# Side-chain requirements for a minibinder against oxalate decarboxylase OxdD

An aspartate flanked by glycine and serine lends a negative charge to one end of the site examined here, a largely loop-built surface of oxalate decarboxylase OxdD from Pseudomonadota. The binder was a 65-residue miniprotein. All structures were computational predictions, and all outcomes came from evaluating the modelled interface, with nothing measured.

Target sequence: MACKIGAGDSVQLALPGRISHQIAGTGTGAENVCVRLVEIAPETENSERRNPHYHPDVEECIYVLEGEGCTHADTGDYQMSAGDTLIMPPNEKHMTRNTGNHTLKLLCFFPTGRVTILGE

Starting binder: SLSPKLSAALKQLVKIVRSYKELAKKDGENRERYLRQMRIAIEYYFENYSDGKEEIKAILDDFFN

Predicted complex (target, then binder):
């Protein structure tokens, strides 16, 4: 049966250095996919980069909804701006930072309802 | 006693739990939804982190009293 997830139904997750909302996933209406809206504030002079993380066994699709950023990954640095998509393979360590002066908004997709974050 | 990384995540969880608590108080029609969202956020945190049980228990006890 189809299930609508309203704007107020997402679940905010406690992850360091970013505001993360699970829109769809285990517990919020989906078992085989996860969708997260991630918001990263502009950096200040005292900002510290987060440790890289990875997701075992699943790809991640990172779509930039708004703003500008850079994903520092094992295979290189990837500049990202609104409309760009980065495909992160399983087990590749990465960390995305905001390189602009406005909130960076990302839509992150995973082909699993339960997403593991390791390394962070 | 907490690592800087764990302390940052716990601080976020505390803010999240308090936000859902305030929403549940202000919007009784959606109280059960906010409580479910709060439980999911707590469960996800403890899948990834092990510290903070006493802090979260204190907030929940305060909410239900």
């Amino acid at each position: 049966m189809a299930c609508k997830i309203g704007a107020g139904d997402s679940v905010q997750l406690a992850l360091p250095g970013r505001i993360s909302h699970q829109i769809a996933g285990t517990g919020t209406g989906a078992e085989n996919v996860c969708v997260r809206l991630v918001e990263i504030a502009p950096e200040t002079e005292n900002s510290e980069r987060r440790n890289p993380h990875y997701h075992p066994d699943v790809e991640e699709c990172i779509y930039v909804l708004e703003g500008e950023g850079c994903t520092h990954a094992d295979t290189g640095d990837y500049q990202m701006s609104a409309g760009d998509t980065l495909i992160m393979p399983p087990n590749e360590k990465h960390m995305t930072r905001n390189t602009g002066n406005h909130t960076l908004k990302l839509l992150c997709f995973f082909p699993t309802g339960r997403v593991t974050i390791l390394g962070e | 006693s907490l690592s800087p990384k764990l302390s940052a995540a716990l601080k976020q969880l505390v803010k999240i739990v308090r936000s859902y608590k305030e929403l549940a108080k202000k919007d009784g029609e959606n109280r059960e939804r906010y409580l479910r969202q709060m439980r999911i956020a707590i469960e996800y945190y403890f899948e990834n982190y092990s510290d903070g049980k006493e802090e979260i228990k204190a907030i929940l006890d305060d909410f239900f009293n």

In the starting model, the binder's first helix lay along target residues Gln12 to Pro16. Its second helix met target Gly8 to Val11 at one end and target Arg114 at the other. Every mutation below was made in the binder, and each variant was built on and compared with the current lead, initially the starting design.

## 1. Positions 33 and 37

On a first pass, glutamine in place of Arg33 and valine in place of Gln37 were predicted to hurt binding severely. No reliable pose emerged. Arg33 had formed a salt bridge with target Asp9, while Gln37 had hydrogen-bonded to the target backbone at Gly8, Asp9 and Ser10. Valine's side chain cannot make such bonds, which may explain the decline.

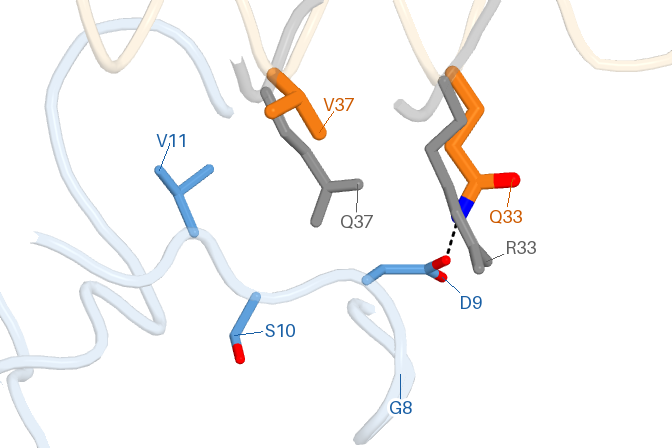
Valine in place of Gln37 and glutamine in place of Arg33 beside target Gly8 to Val11, with old side chains gray, new ones orange and target residues blue. These views use one predicted model apiece and draw its polar contacts as dashes; the discussion ignores those that don't recur across predictions.

## 2. Positions 13 and 16

Carrying arginine in place of Leu13 and valine in place of Ile16, the design was expected to bind far more weakly and could not be placed with confidence. Both original residues had packed against target Ala14, with Ile16 also reaching target Gln12 and Leu13. Adding charge while shortening a side chain plausibly disrupted this nonpolar contact.

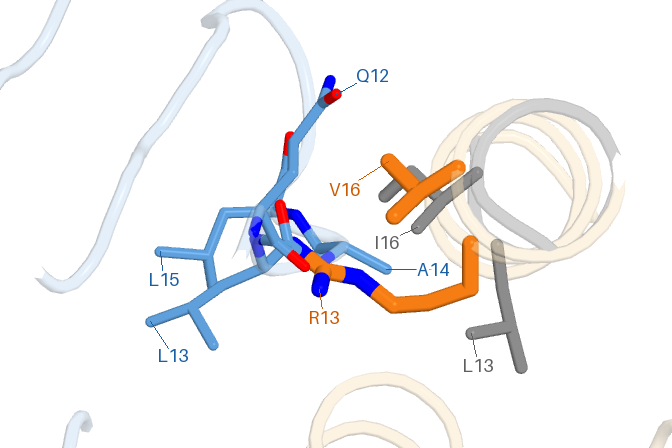
Valine in place of Ile16 and arginine in place of Leu13, overlaid on the earlier pose near target Gln12 to Leu15.

## 3. Positions 13, 33, 37 and 44

The variant with tryptophan in place of Leu13, phenylalanine in place of Arg33, asparagine in place of Gln37 and asparagine in place of Tyr44 was predicted to lower affinity sharply. Its pose was uncertain. Asparagine retains glutamine's amide but has less reach, and at position 44 it offered little to replace the ring that had covered target Leu13 and Leu15.

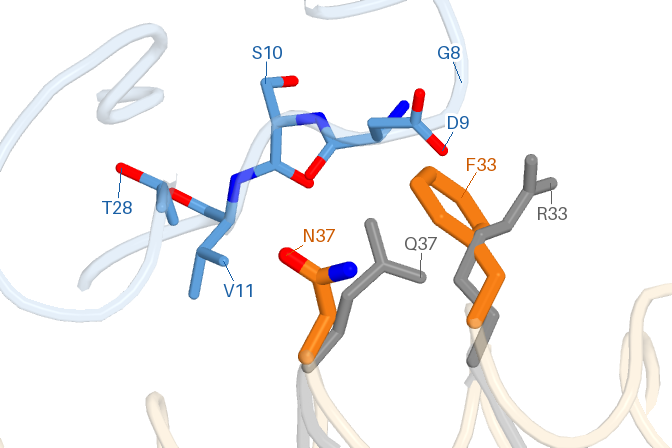
Asparagine in place of Gln37 and phenylalanine in place of Arg33, overlaid on the earlier pose near target Gly8 to Val11 and Thr28.

## 4. Positions 5, 33, 37 and 44

Asparagine in place of Lys5, methionine in place of Arg33, valine in place of Gln37 and glutamine in place of Tyr44 seemed, in the model, to harm binding greatly. No dependable complex resulted. Lys5 had bonded to the backbone of target Glu120 and Tyr44 to target Arg36, and their replacement could not be separated from the changes facing target Asp9.

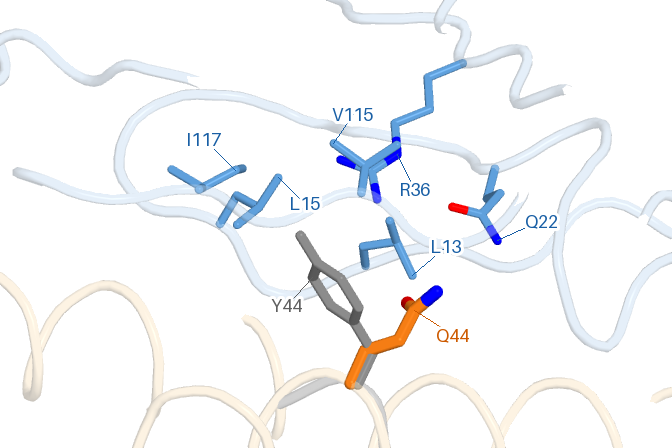
Glutamine in place of Tyr44, overlaid on the earlier pose near target Leu13, Leu15 and Arg36.

## 5. Positions 13 and 16

With tyrosine in place of Leu13 and phenylalanine in place of Ile16, the design was computed to be a much weaker binder, without a trustworthy pose. The aliphatic originals had rested on target Ala14, and two aromatic rings may have been too bulky for so close an approach.

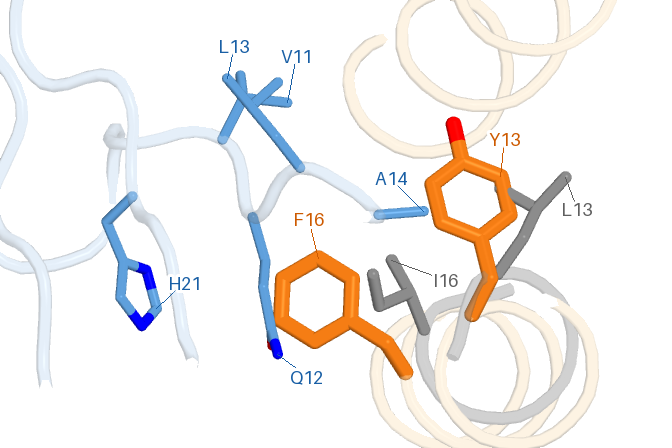
Phenylalanine in place of Ile16 and tyrosine in place of Leu13, overlaid on the earlier pose near target Val11 to Ala14.

## 6. Positions 16, 20 and 37

Leucine in place of Ile16, methionine in place of Tyr20 and lysine in place of Gln37 were together classed as strongly affinity-lowering in the prediction. The binder's position was unresolved. Methionine lacks the hydroxyl with which Tyr20 could bond to the backbone of target Gln12, and leucine branches differently from isoleucine. Either difference might have compounded the loss of the Gln37 amide.

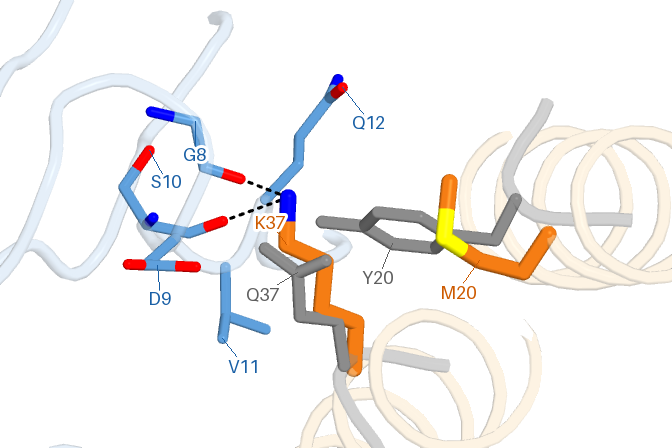
Lysine in place of Gln37 and methionine in place of Tyr20 beside target Gly8 to Gln12.

## 7. Positions 12, 33 and 37

Modelling suggested that lysine in place of Gln12, valine in place of Arg33 and methionine in place of Gln37 hurt binding badly. No convincing pose was found. The two nonpolar replacements left neither position able to bond to the loop around target Asp9, a likely cost. The starting design remained the current lead.

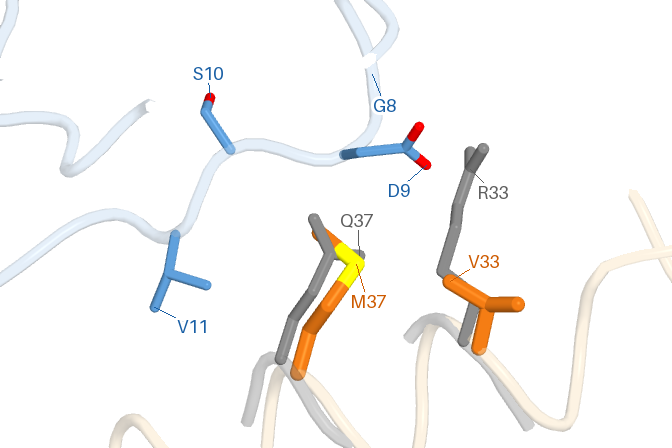
Methionine in place of Gln37 and valine in place of Arg33, overlaid on the earlier pose near target Gly8 to Val11.

## 8. Positions 5 and 12

Carrying histidine in place of Lys5 and lysine in place of Gln12, the design was predicted to be a stronger binder and became the current lead. Lys12 preserved glutamine's packing on target Ala14 and its bonds to the backbone of target Leu15 and Arg18, as befits a long hydrogen-bond donor. Binder Ala8 gained contact with target Pro16. However, His5 made no stable contact and binder Tyr44 lost its bond to target Arg36, so the contacts did not fully explain the gain.

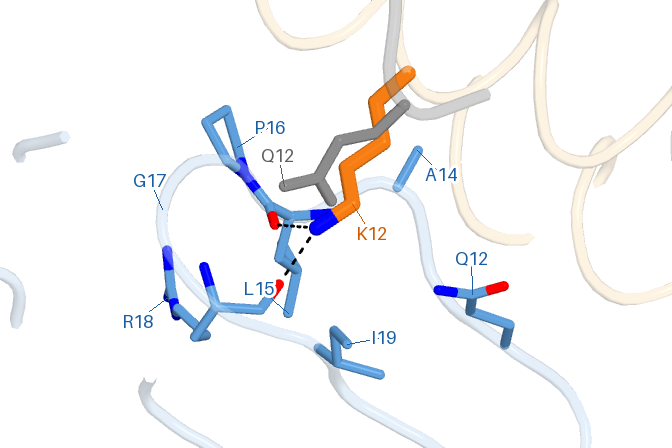
Lysine in place of Gln12 beside target Ala14, Leu15 and Arg18.

## 9. Positions 6, 28, 44 and 48

The variant with alanine in place of Leu6, proline in place of Gly28, leucine in place of Tyr44 and glutamine in place of Asn48 was predicted to enhance affinity, and all four mutations were carried forward. Asn48 had only grazed the target, whereas the longer Gln48 packed on target Ile117 and bonded to its backbone. Leu44 kept tyrosine's contact with target Leu13 but not those with target Leu15 and Arg36, and binder Ile40 gained target Thr28. Positions 6 and 28 made no lasting contact. The added reach at position 48 was a plausible, though not isolated, cause.

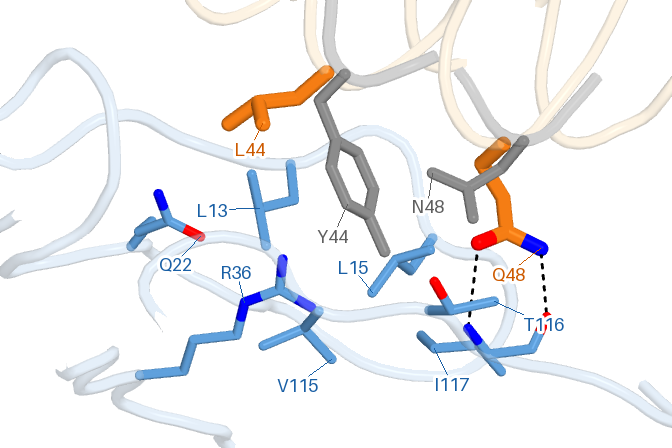
Leucine in place of Tyr44 and glutamine in place of Asn48 near target Leu13, Leu15 and Ile117.

## 10. Positions 9, 13 and 41

Proline in place of Ala9, phenylalanine in place of Leu13 and valine in place of Ala41 appeared to reduce predicted binding and were not retained. Pro9 still met target Pro16, although proline can distort a helix, and Phe13 only brushed target Ala14. Val41 now packed on target Val11 and binder Tyr45 on target Ala14, but binder Ala8 and Leu44 lost target Pro16 and Leu13, respectively. The helices had perhaps shifted into a poorer fit.

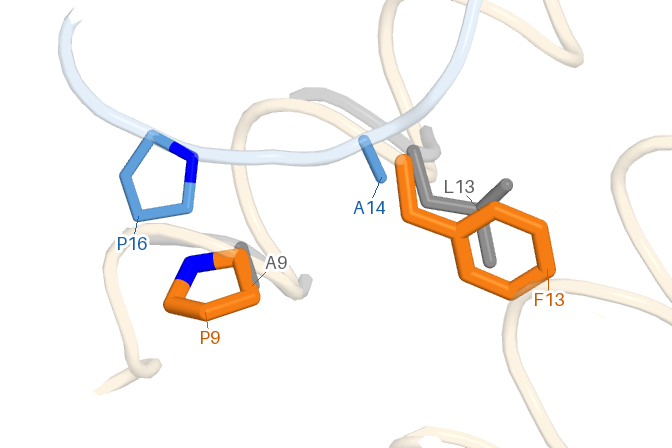
Proline in place of Ala9 and phenylalanine in place of Leu13 beside target Ala14 and Pro16.

## 11. Positions 33 and 47

With glutamine in place of Arg33 and leucine in place of Glu47, the design was expected to bind much like the current lead, which was kept. Salt bridges to target Asp9 and Arg114 both disappeared. Gln33 scarcely reached target Asp9, while Leu47 packed on target Arg114 and binder Leu44 gained target Gln22. The bridges thus seemed dispensable, or were offset by this packing, pointing to position 37 as the likelier source of the first variant's decline.

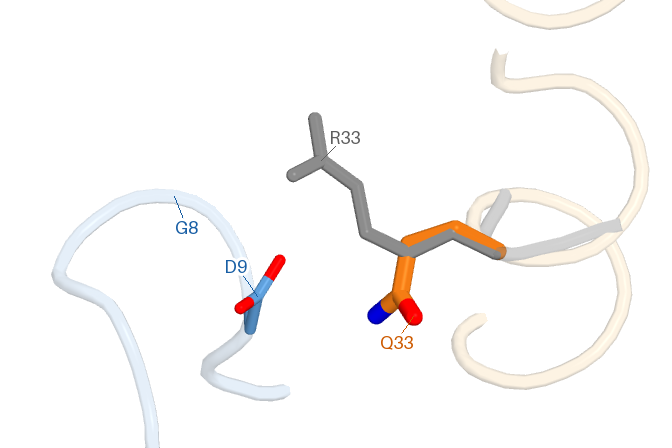
Glutamine in place of Arg33 beside target Gly8 and Asp9.

## 12. Positions 13 and 44

Methionine in place of Leu13 and arginine in place of Leu44 were predicted to lower affinity greatly, and the pose became unreliable. The leucines had packed on target Ala14 and Leu13, respectively. Methionine is a fairly conservative replacement, so a positive charge beside the target's leucine, and near its Arg36, was the more suspect change.

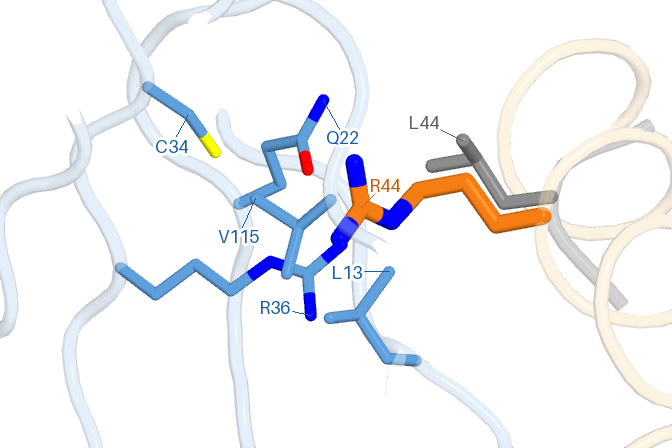
Arginine in place of Leu44, overlaid on the earlier pose near target Leu13, Gln22 and Arg36.

## 13. Positions 16, 20 and 33

In the model, serine in place of Ile16, valine in place of Tyr20 and serine in place of Arg33 seemed to impair binding severely. No credible placement was obtained. Shorter side chains would presumably sacrifice both the packing of Ile16 on target Gln12 and Ala14 and the bond from Tyr20 to the target backbone.

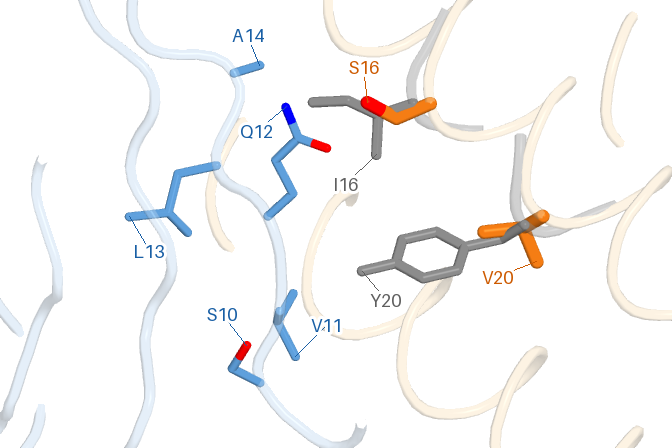
Serine in place of Ile16 and valine in place of Tyr20, overlaid on the earlier pose near target Ser10 to Ala14.

## 14. Positions 33, 44 and 48

Carrying histidine in place of Arg33, threonine in place of Leu44 and phenylalanine in place of Gln48, the design was predicted to bind far more weakly, with an uncertain pose. Threonine offered less nonpolar surface to target Leu13, and phenylalanine could not reproduce the bond to the backbone of target Ile117. Both may have mattered more than the bridge to target Asp9.

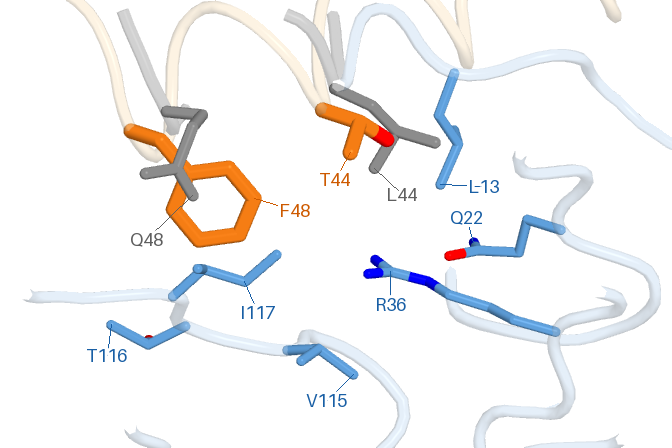
Phenylalanine in place of Gln48 and threonine in place of Leu44 near target Leu13 and Val115 to Ile117.

## 15. Positions 16, 40, 41 and 47

The variant with serine in place of Ile16, glutamine in place of Ile40, tyrosine in place of Ala41 and tryptophan in place of Glu47 was computed to be strongly affinity-lowering. It could not be docked reliably. Both isoleucines became polar, including Ile40, which had packed on target Val11, Gly27 and Thr28. Tyrosine may also have crowded target Val11 and Gln12, which Ala41 had lightly touched.

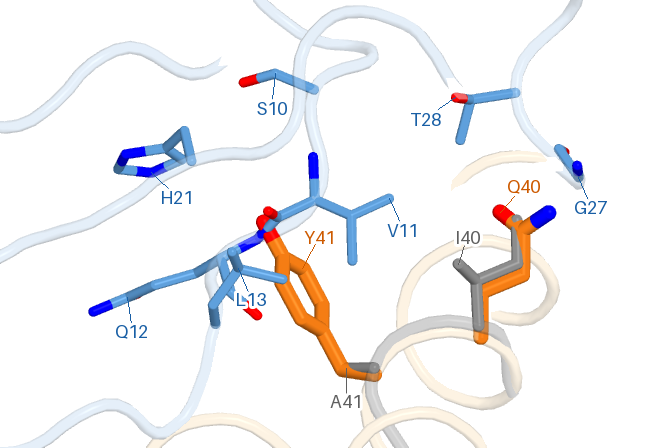
Glutamine in place of Ile40 and tyrosine in place of Ala41, overlaid on the earlier pose near target Val11, Gln12, Gly27 and Thr28.

## 16. Positions 12, 13, 44 and 49

Tyrosine in place of Lys12, proline in place of Leu13, arginine in place of Leu44 and phenylalanine in place of Tyr49 were predicted to damage binding heavily. No secure pose remained. Phenylalanine could in principle preserve the packing of Tyr49 on target Leu15. Likelier causes were proline within the first helix, charge at position 44 and disruption of the bonds from Lys12 to the target backbone.

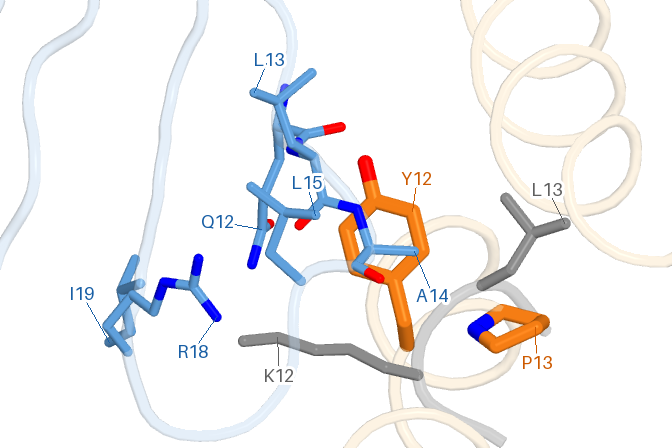
Tyrosine in place of Lys12 and proline in place of Leu13, overlaid on the earlier pose near target Ala14, Leu15 and Arg18.

## 17. Positions 7, 29 and 34

With alanine in place of Ser7, serine in place of Glu29 and histidine in place of Tyr34, the design was expected to bind more strongly and became the current lead. None of these positions contacted the target consistently, before or after. Elsewhere, binder His5 now packed on target Pro16 and Glu120, and binder Leu44 on target Gln22. The effect was presumably indirect, perhaps involving alanine's preference for helices.

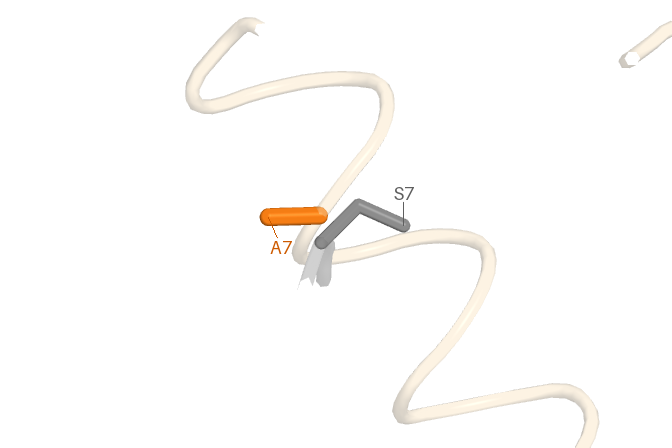
Alanine in place of Ser7, with no target residue close enough to be drawn.

## 18. Positions 21, 23 and 39

Glutamine in place of Lys21, glutamine in place of Leu23 and phenylalanine in place of Arg39 were predicted to enhance affinity and were carried forward. Neither the old nor the new side chains held a stable contact with the target, and the contacts offered no explanation for the gain.

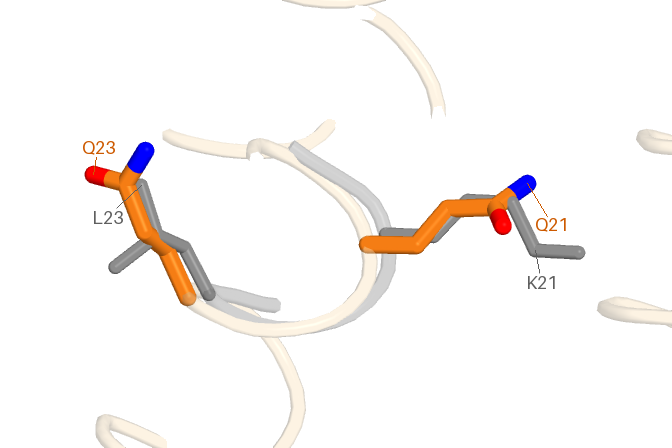
Glutamine in place of both Lys21 and Leu23, with no target residue close enough to be drawn.

## 19. Positions 5, 12 and 37

Serine in place of His5, glutamate in place of Lys12 and lysine in place of Gln37 seemed to hurt predicted binding and were not retained. Ser5 traded histidine's packing for a bond to the backbone of target Glu120. Glu12 packed on target Ala14 and Pro16 but lost the backbone bonds to target Leu15 and Arg18, probably because a carboxylate cannot donate to carbonyls. Lys37 still bonded to target Gly8 and Ser10, though not Asp9, so lysine there did not by itself abolish the pose. Binder Ala9 and Leu44 also lost target Pro16 and Gln22, respectively.

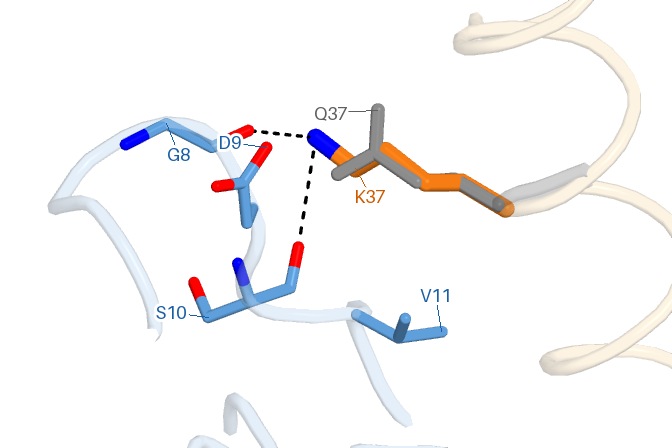
Lysine in place of Gln37 beside target Gly8 to Val11.

## What the target favors

The best design was variant 18, which combined the mutations of variants 8, 9, 17 and 18. It was predicted to bind far better than the starting design, with a confidently modelled interface.

Final binder: SLSPHAAAALKKLVKIVRSYQEQAKKDPSNRERHLRQMFIAIELYFEQYSDGKEEIKAILDDFFN

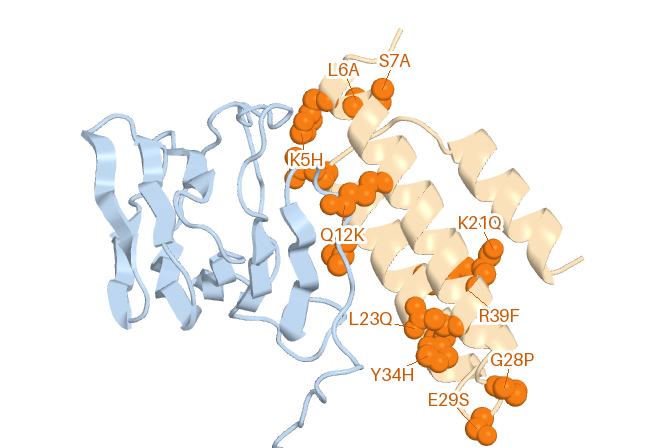
The final complex, with the target pale blue, the binder pale orange and side chains that differ from the start shown as orange spheres.

The predictions favored binder side chains that hydrogen-bond to the target's backbone: Gln37 for target Gly8 to Ser10, Tyr20 for target Gln12, lysine or glutamine at position 12 for target Leu15 and Arg18, and Gln48 for target Ile117. Between these, they favored medium-sized aliphatic residues, with binder Leu13 and Ile16 on target Ala14, Ile40 on target Val11, and Leu44 on target Leu13. Binder Ala8 and Ala9 sat against target Pro16, and binder Tyr49 against target Leu15. The salt bridges from binder Arg33 and Glu47 appeared replaceable.

Every variant that altered binder Leu13, Ile16, Tyr20 or Gln37 fared worse, as did those with small polar or charged residues at position 44, glutamate at position 12 or proline in the first helix. Because mutations always came in groups, these preferences remain inferences. The predictions favored preserving the backbone bonds and compact nonpolar packing, avoiding bulk or charge against target Ala14, and seeking further gains at the edge of the interface or away from it.